Scientist: The target is sigma-24, a bacterial RNA polymerase subunit that helps recognize promoters.

Target sequence: MPISPSRKQNSPGEVLEQNLELLYRVANRLTGNATKAEDLVSETIEIAFRAWSSFDGKFPKSWLIKILRNQFFQQVRKAKTRNEAPLDDSNEPIEDNFWHAVDKKLEADLILEALDRVSEEYREAIILCDVEELDYAEVAMILEIPPATLRSRLFRGRKILRSKLVAIAAN

Starting minibinder: MRRRFRRFRFPRRSFRRLLELIRAYQALLEQLEEEGGEPLSPEDEERIRHEFLELFRELYRKERKRR

Predicted structure:
Amino acid sequence: MPISPSRKQNSPGEVLEQNLELLYRVANRLTGNATKAEDLVSETIEIAFRAWSSFDGKFPKSWLIKILRNQFFQQVRKAKTRNEAPLDDSNEPIEDNFWHAVDKKLEADLILEALDRVSEEYREAIILCDVEELDYAEVAMILEIPPATLRSRLFRGRKILRSKLVAIAAN
Amino acid sequence: MRRRFRRFRFPRRSFRRLLELIRAYQALLEQLEEEGGEPLSPEDEERIRHEFLELFRELYRKERKRR
Repeated sequence: MPISPSRKQNSPGEVLEQNLELLYRVANRLTGNATKAEDLVSETIEIAFRAWSSFDGKFPKSWLIKILRNQFFQQVRKAKTRNEAPLDDSNEPIEDNFWHAVDKKLEADLILEALDRVSEEYREAIILCDVEELDYAEVAMILEIPPATLRSRLFRGRKILRSKLVAIAAN
Repeated sequence: MRRRFRRFRFPRRSFRRLLELIRAYQALLEQLEEEGGEPLSPEDEERIRHEFLELFRELYRKERKRR
């Protein structure tokens, strides 16, 4: 019986099967809409199949998440004008206990609702680091930013998220 | 912290459909390797992948249009 060591990397099917649930979770949380999430995941699969030959085989989870986020932001750009001020990641204080301070009784649904109200770049950082709990180094690699920039972005994003949570609770 | 965000419900039918399509591709590759008695060449895998991509677009687009 032949052994298949001559292939250096997984097929696109194996990589996608191993990560499909993660892609769906991230897509749902980014878009806040099940139909849009399904579209985003299907587009990610199509691109992964088409681009497989140019993929170097390293870090396939990160590669798939990069495809998904690139498609998401392309859709965001088409849906609205991107004339917002640039992200201000400089000079941010070090965050030390944000989730510890969030009320333990708050349901995940309320936090995810507040997250839909956070701008997309901050939202994706929070989704990847706090919701999906990916390694900090892995997320910096996915976003193609320095770790210090990721830390600053997370700090500012979490501050904004807290204000949205307060607004929801202050009815 | 994973338990705080454990599961947002997502559409099970579309997840299952996409998973089934991906698994069908994998099963096709495995069947061809078994029948040939050796791993597919990179060229053969690339050809099969492109054929599957065309099929995926047709099948998936049809299902979405019917909704």

What is the site like?

Colleague: It is mostly helical. The binder's second and third helices cover the target's Leu20, Tyr24, Ile45 and Phe49, flanked by acidic residues, while its first helix reaches the target's Trp99 and Ile111. All structures and effects here are computed by a model, not measured.

Scientist: I'll name mutations in the binder and contacts on the target, comparing each variant with the best design so far. What about Arg3→Pro, Arg4→Trp and Phe15→Tyr? Arg3 has no lasting contact, Arg4 lies against Trp99 and Ile111, and Phe15 against Leu20, Glu21 and Tyr24.

Colleague: They are predicted to be neutral, and only improvements carry forward. Trp4 adds Asp103 and Ala108, and Tyr15 keeps the same neighbors, but lost backbone hydrogen bonds to the target's Tyr24 and Arg29 may offset the gain.

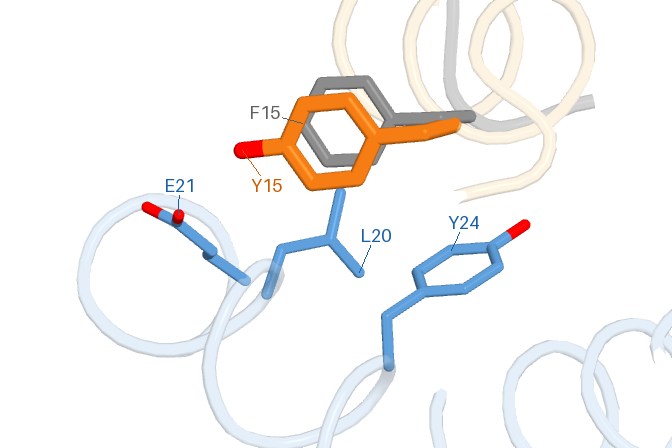
Phe15→Tyr beside target Leu20, Glu21 and Tyr24, with the old side chain gray, the new one orange and the target blue. These views use one predicted model apiece and draw its polar contacts as dashes; the discussion ignores those that don't recur across predictions.

Scientist: And Phe10→Thr with Leu19→Gly? Phe10 touches Glu21 and Tyr24; Leu19 touches Glu17 and Leu20.

Colleague: This variant is predicted to bind worse, and cannot be placed reliably. Glycine removes a hydrophobic side chain and may loosen the helix, though Thr10 could contribute.

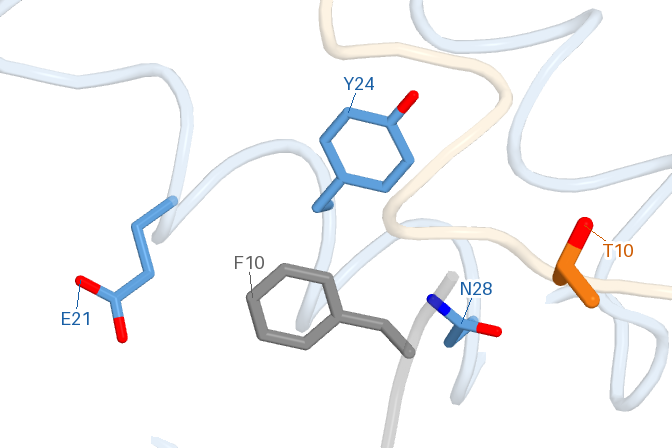
Phe10→Thr, overlaid on the earlier pose, near target Glu21, Tyr24 and Asn28.

Scientist: Arg23→Ser, Pro39→Glu and Glu46→Asp? Arg23 forms a salt bridge with Glu17, Pro39 has no regular partner, and Glu46 grazes Ser53.

Colleague: Weaker binding is predicted, with an uncertain pose. Serine cannot pair charges with the target's Glu17, which is one possible cause.

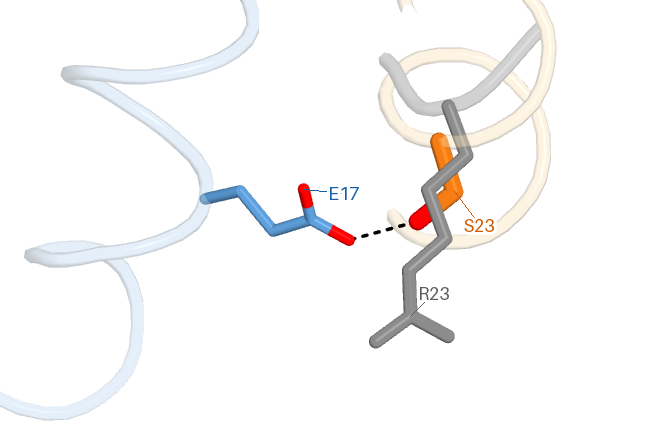
Arg23→Ser beside target Glu17.

Scientist: Arg4→Lys and Phe15→Leu, at the Trp99 and Tyr24 patches respectively?

Colleague: The pair is predicted to be neutral. Lys4 trades hydrophobic packing for a salt bridge to Asp103, and Leu15 still covers Leu20 and Tyr24, so a ring there seems optional.

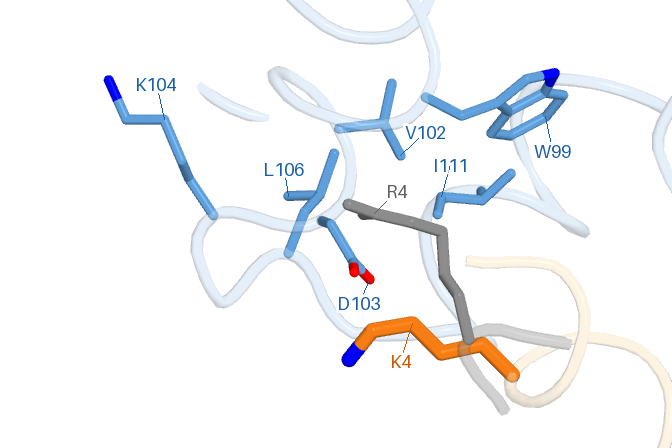
Arg4→Lys near target Trp99, Asp103 and Ile111.

Scientist: Glu33→Pro and Glu45→Arg? Glu33 makes no persistent contact, and Glu45 brushes Pro12 and Trp52.

Colleague: They are predicted to be deleterious, leaving the binder's placement unclear. Proline may disrupt the second helix, but the charge reversal could also matter.

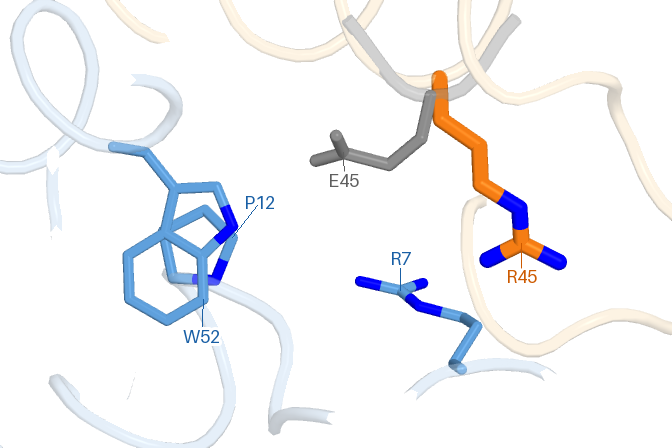
Glu45→Arg, overlaid on the earlier pose, near target Arg7, Pro12 and Trp52.

Scientist: What of Glu38→Phe and Leu53→Met? Glu38 sits in a loop without a stable partner, while Leu53 rests on Glu46 and Arg50.

Colleague: The variant is predicted to bind more weakly, and its pose is unreliable. Flexible methionine may fit less snugly, or an exposed phenylalanine may unsettle the loop.

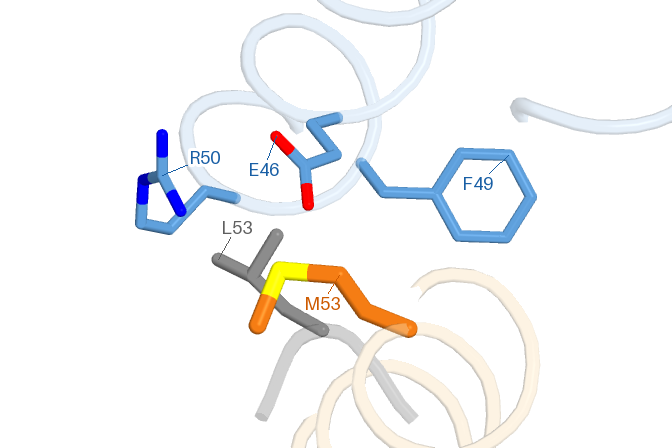
Leu53→Met beside target Glu46, Phe49 and Arg50.

Scientist: Leu18→Phe and Pro39→Leu? Leu18 meets Tyr24 and Ile45; Pro39 has no regular contact.

Colleague: No real change in binding is predicted. Phe18 also reaches Val41 and Ser42, suggesting room for a larger side chain, while Leu39 stays clear of the target.

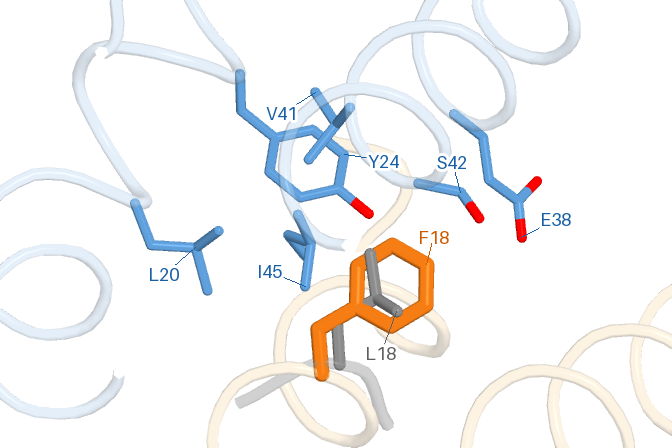
Leu18→Phe among target Tyr24, Val41, Ser42 and Ile45.

Scientist: Arg2→Ser and Phe10→Lys? Arg2 has a salt bridge to Glu133, and Phe10 lies on Glu21 and Tyr24.

Colleague: These are predicted to be neutral. Ser2 only skims Glu133 and Lys10 loses its hold, so neither original contact seems essential. That makes Gly19 the likelier problem earlier.

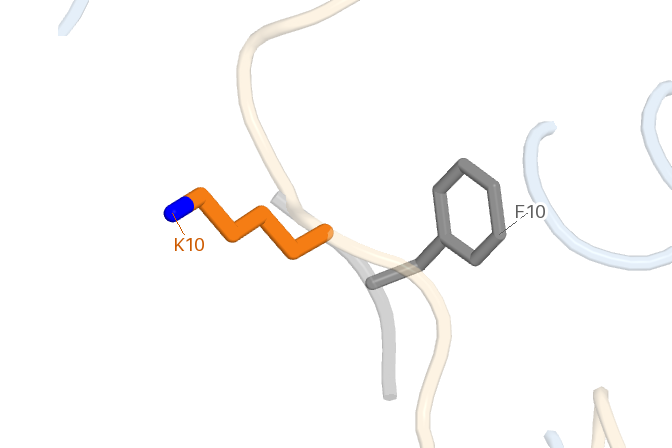
Phe10→Lys, with the old binder overlaid on the new pose and no target residue close enough to draw.

Scientist: What about Arg4→Trp alone, replacing the arginine on Trp99 and Ile111?

Colleague: It is predicted to bind about equally well. Trp4 retains only Ile111, so the position apparently needs no positive charge, and bulk alone adds little.

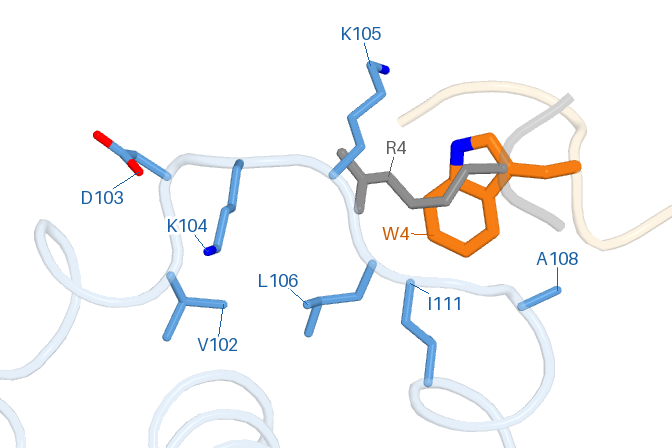
Arg4→Trp near target Asp103, Ala108 and Ile111.

Scientist: Arg7→Val and Phe52→Ile? Arg7 has no consistent partner, and Phe52 leans on Phe49.

Colleague: Binding is predicted to be worse, with no dependable pose. Losing the ring against the target's Phe49 is a plausible cause.

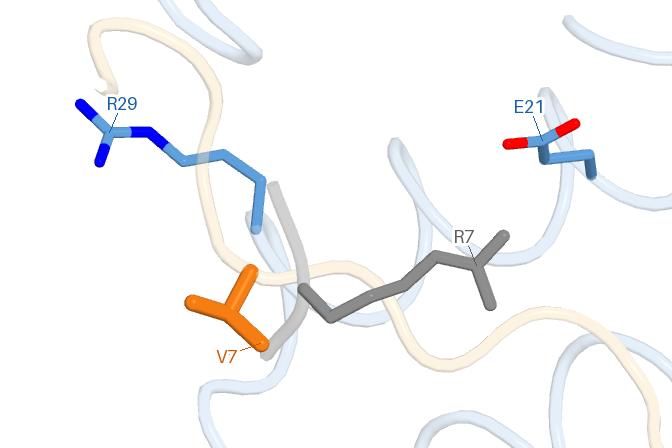
Arg7→Val near target Glu21 and Arg29.

Scientist: Arg4→Met, Phe15→Met and Phe52→Leu? The originals touch the Trp99 patch, the Tyr24 patch and Phe49, respectively.

Colleague: The set is predicted to be deleterious, and the pose is again doubtful. Positions 4 and 15 tolerate other substitutions, so suspicion falls on losing Phe52, though it is never changed alone.

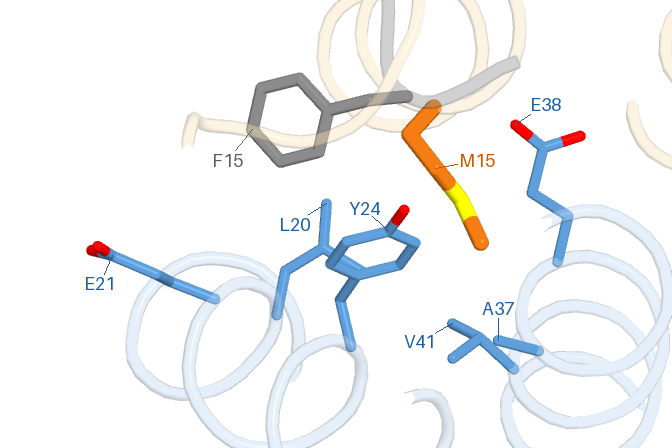
Phe15→Met near target Leu20, Glu21 and Tyr24.

Scientist: Arg4→Trp with Leu53→Ile and Leu55→Tyr? Arg4 contacts Trp99 and Ile111, Leu53 contacts Glu46 and Arg50, and Leu55 has no lasting contact.

Colleague: This variant is predicted to bind better and becomes the best design so far. Trp4 covers Val102, Asp103, Ala108 and Ile111, Ile53 meets Phe49 and Arg50, and Tyr55 stays off the interface. Since Trp4 alone is predicted to be neutral, the others probably contribute, perhaps through isoleucine's hydrophobic fit against the target's Phe49.

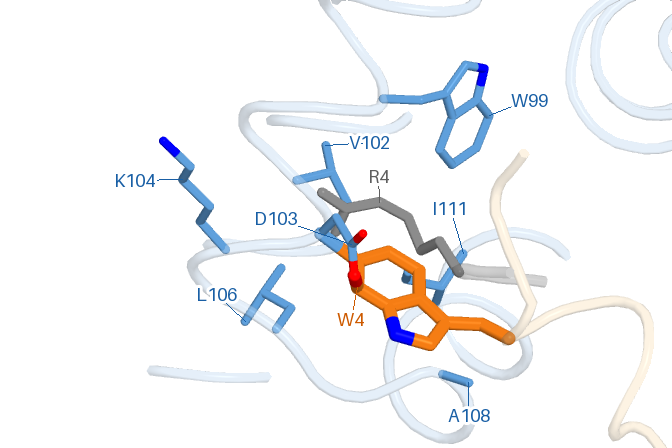
Arg4→Trp among target Val102, Asp103, Ala108 and Ile111.

Scientist: On that design, Phe15→Tyr and Leu18→Met? Phe15 touches Leu20, Glu21 and Tyr24; Leu18 touches Tyr24 and Ile45.

Colleague: They are predicted to be strongly beneficial, and both carry forward. Tyr15 keeps the same partners, while Met18 adds Leu20 and Ser42. The binder's Arg9 and Ser14 gain backbone hydrogen bonds with the target's Asn28 and Tyr24, respectively. Methionine's long, flexible chain may fill the space better, but neither mutation is isolated.

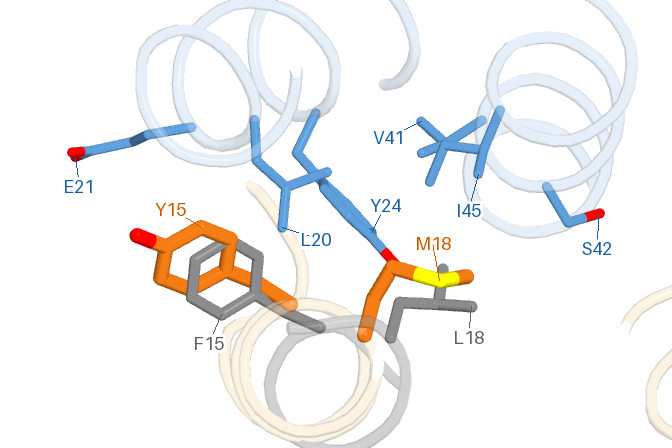
Leu18→Met and Phe15→Tyr among target Leu20, Glu21, Tyr24, Ser42 and Ile45.

Scientist: Leu40→Lys, Tyr60→Arg and Arg66→Ala? Only Tyr60 has a regular contact, with Ser42.

Colleague: Much weaker binding is predicted, without a trustworthy pose. Removing the ring may cost packing, or the loop's Leu40 may support the binder's own fold.

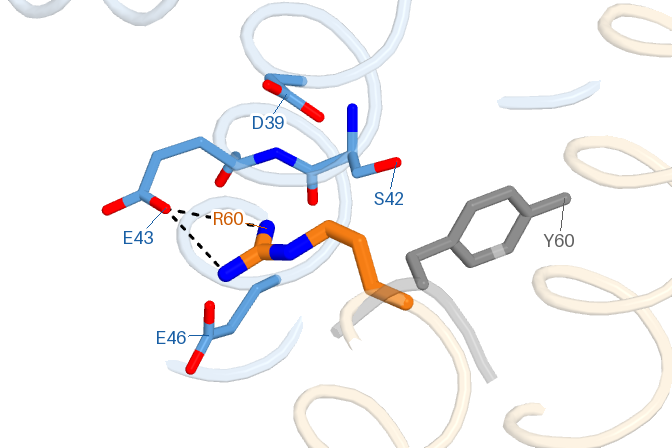
Tyr60→Arg near target Asp39, Ser42, Glu43 and Glu46.

Scientist: Leu40→Asn and Ile53→Met? Leu40 is off the interface, and Ile53 sits on Phe49 and Arg50.

Colleague: This pair is predicted to bind far worse, with its placement unresolved. Both a polar residue at 40 and Met53 appear in earlier setbacks, so either could be responsible.

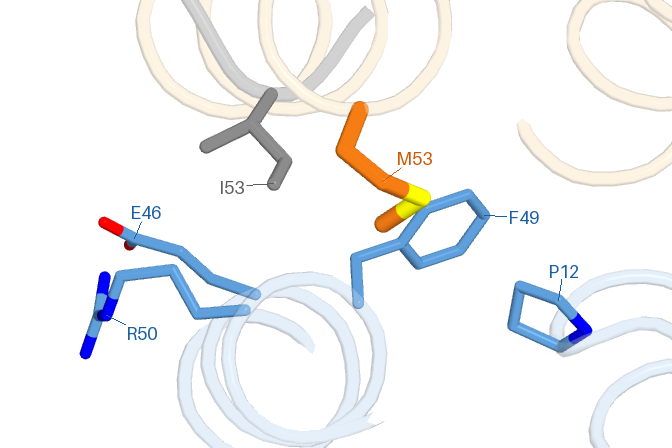
Ile53→Met, overlaid on the earlier pose, near target Glu46, Phe49 and Arg50.

Scientist: Arg3→Glu, Glu33→Ile and Leu40→Asp? Arg3 brushes Lys104, Glu33 now forms a salt bridge with the target's Arg7, and Leu40 has no partner.

Colleague: They are predicted to be severely deleterious, and no convincing pose emerges. Ile33 cannot keep that bridge, but the recurring polar replacement of Leu40 hints at a role in the fold.

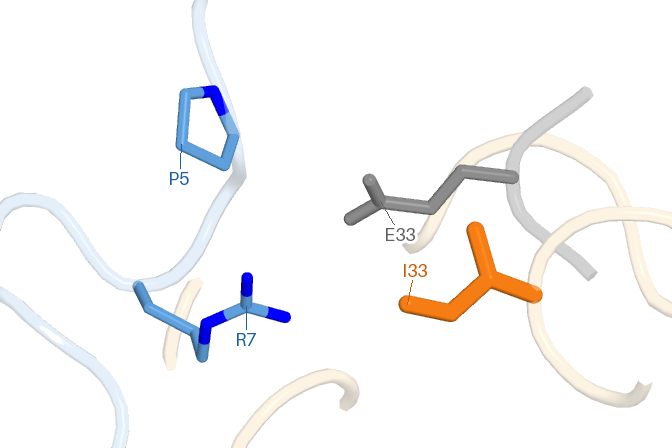
Glu33→Ile, overlaid on the earlier pose, near target Pro5 and Arg7.

Scientist: Gln26→Lys, Arg49→His and Phe56→Met? Gln26 hydrogen-bonds to Ser11 and touches Gly13 and Glu14. Arg49 lies on Trp52 and Phe49, bonding to the latter's backbone, and Phe56 covers Ser42, Ile45 and Glu46.

Colleague: The variant is predicted to bind more weakly. Lys26 gains a salt bridge to Glu17 but loses Ser11, His49 gains Pro12 but loses Trp52 and the backbone bond, and Met56 loses Ser42. Those losses seem to outweigh the new charge pair.

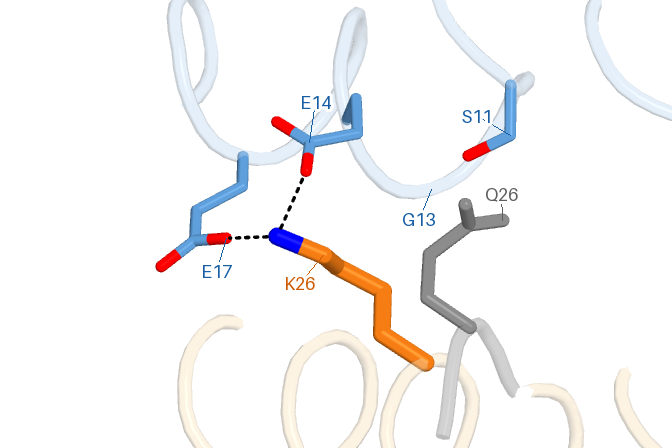
Gln26→Lys beside target Ser11, Gly13, Glu14 and Glu17.

Scientist: And Gln26→Asn alone, at the same spot by Ser11, Gly13 and Glu14?

Colleague: It is predicted to bind more tightly, giving a new best design so far. Asn26 keeps the Ser11 hydrogen bond and adds others to Glu17 and the backbone of Gly13 and Glu14. The shorter amide probably sits at a better distance from this helix's start.

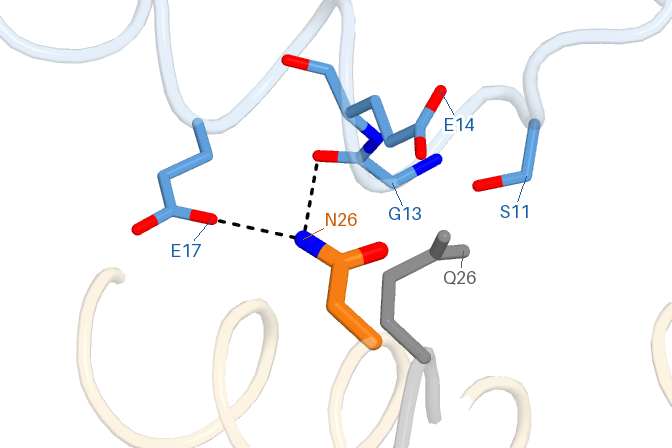
Gln26→Asn beside target Ser11, Gly13, Glu14 and Glu17.

Scientist: Pro11→Ser, where the proline touches Ala34?

Colleague: That is predicted to be neutral. Ser11 in the binder loses the contact, which apparently contributes little.

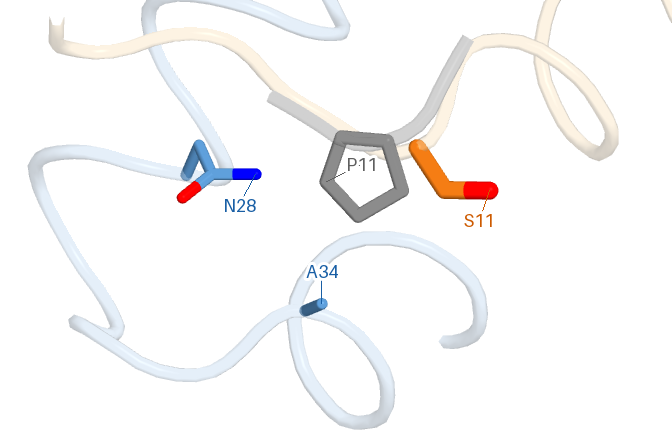
Pro11→Ser near target Asn28 and Ala34.

Scientist: Which design is best overall?

Colleague: The one carrying Arg4→Trp, Phe15→Tyr, Leu18→Met, Gln26→Asn, Leu53→Ile and Leu55→Tyr. It is predicted to bind far better than the start, with a confidently modelled interface.

Final sequence: MRRWFRRFRFPRRSYRRMLELIRAYNALLEQLEEEGGEPLSPEDEERIRHEFIEYFRELYRKERKRR

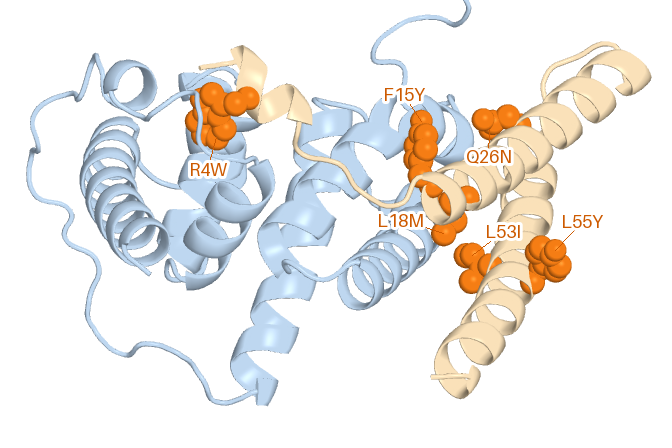
The final complex, with the target pale blue, the binder pale orange and side chains that differ from the start as orange spheres.

Scientist: So what does this target want from a binder?

Colleague: The predictions favor hydrophobic packing edged by polar contacts. The binder's Tyr15 and Met18 together suit the target's Leu20, Tyr24 and Ile45 surface, with Leu19 and Ile22 alongside. The binder's Phe52 and Ile53 suit the target's Phe49, and its Phe56 and Tyr60 cover the target's Ser42. At binder position 26, the clearest single preference is a short amide that hydrogen-bonds around the target's Gly13. Binder arginines at 23, 57 and 64 complement the target's Glu17, Glu46 and Asp39, while binder positions 2, 4 and 11 look forgiving.

In the binder, the predictions argue against polar residues at 40, methionine at 53, losing the ring at 52, and glycine or proline in the second helix. Each of those cautions comes from combined mutations, so it remains an inference.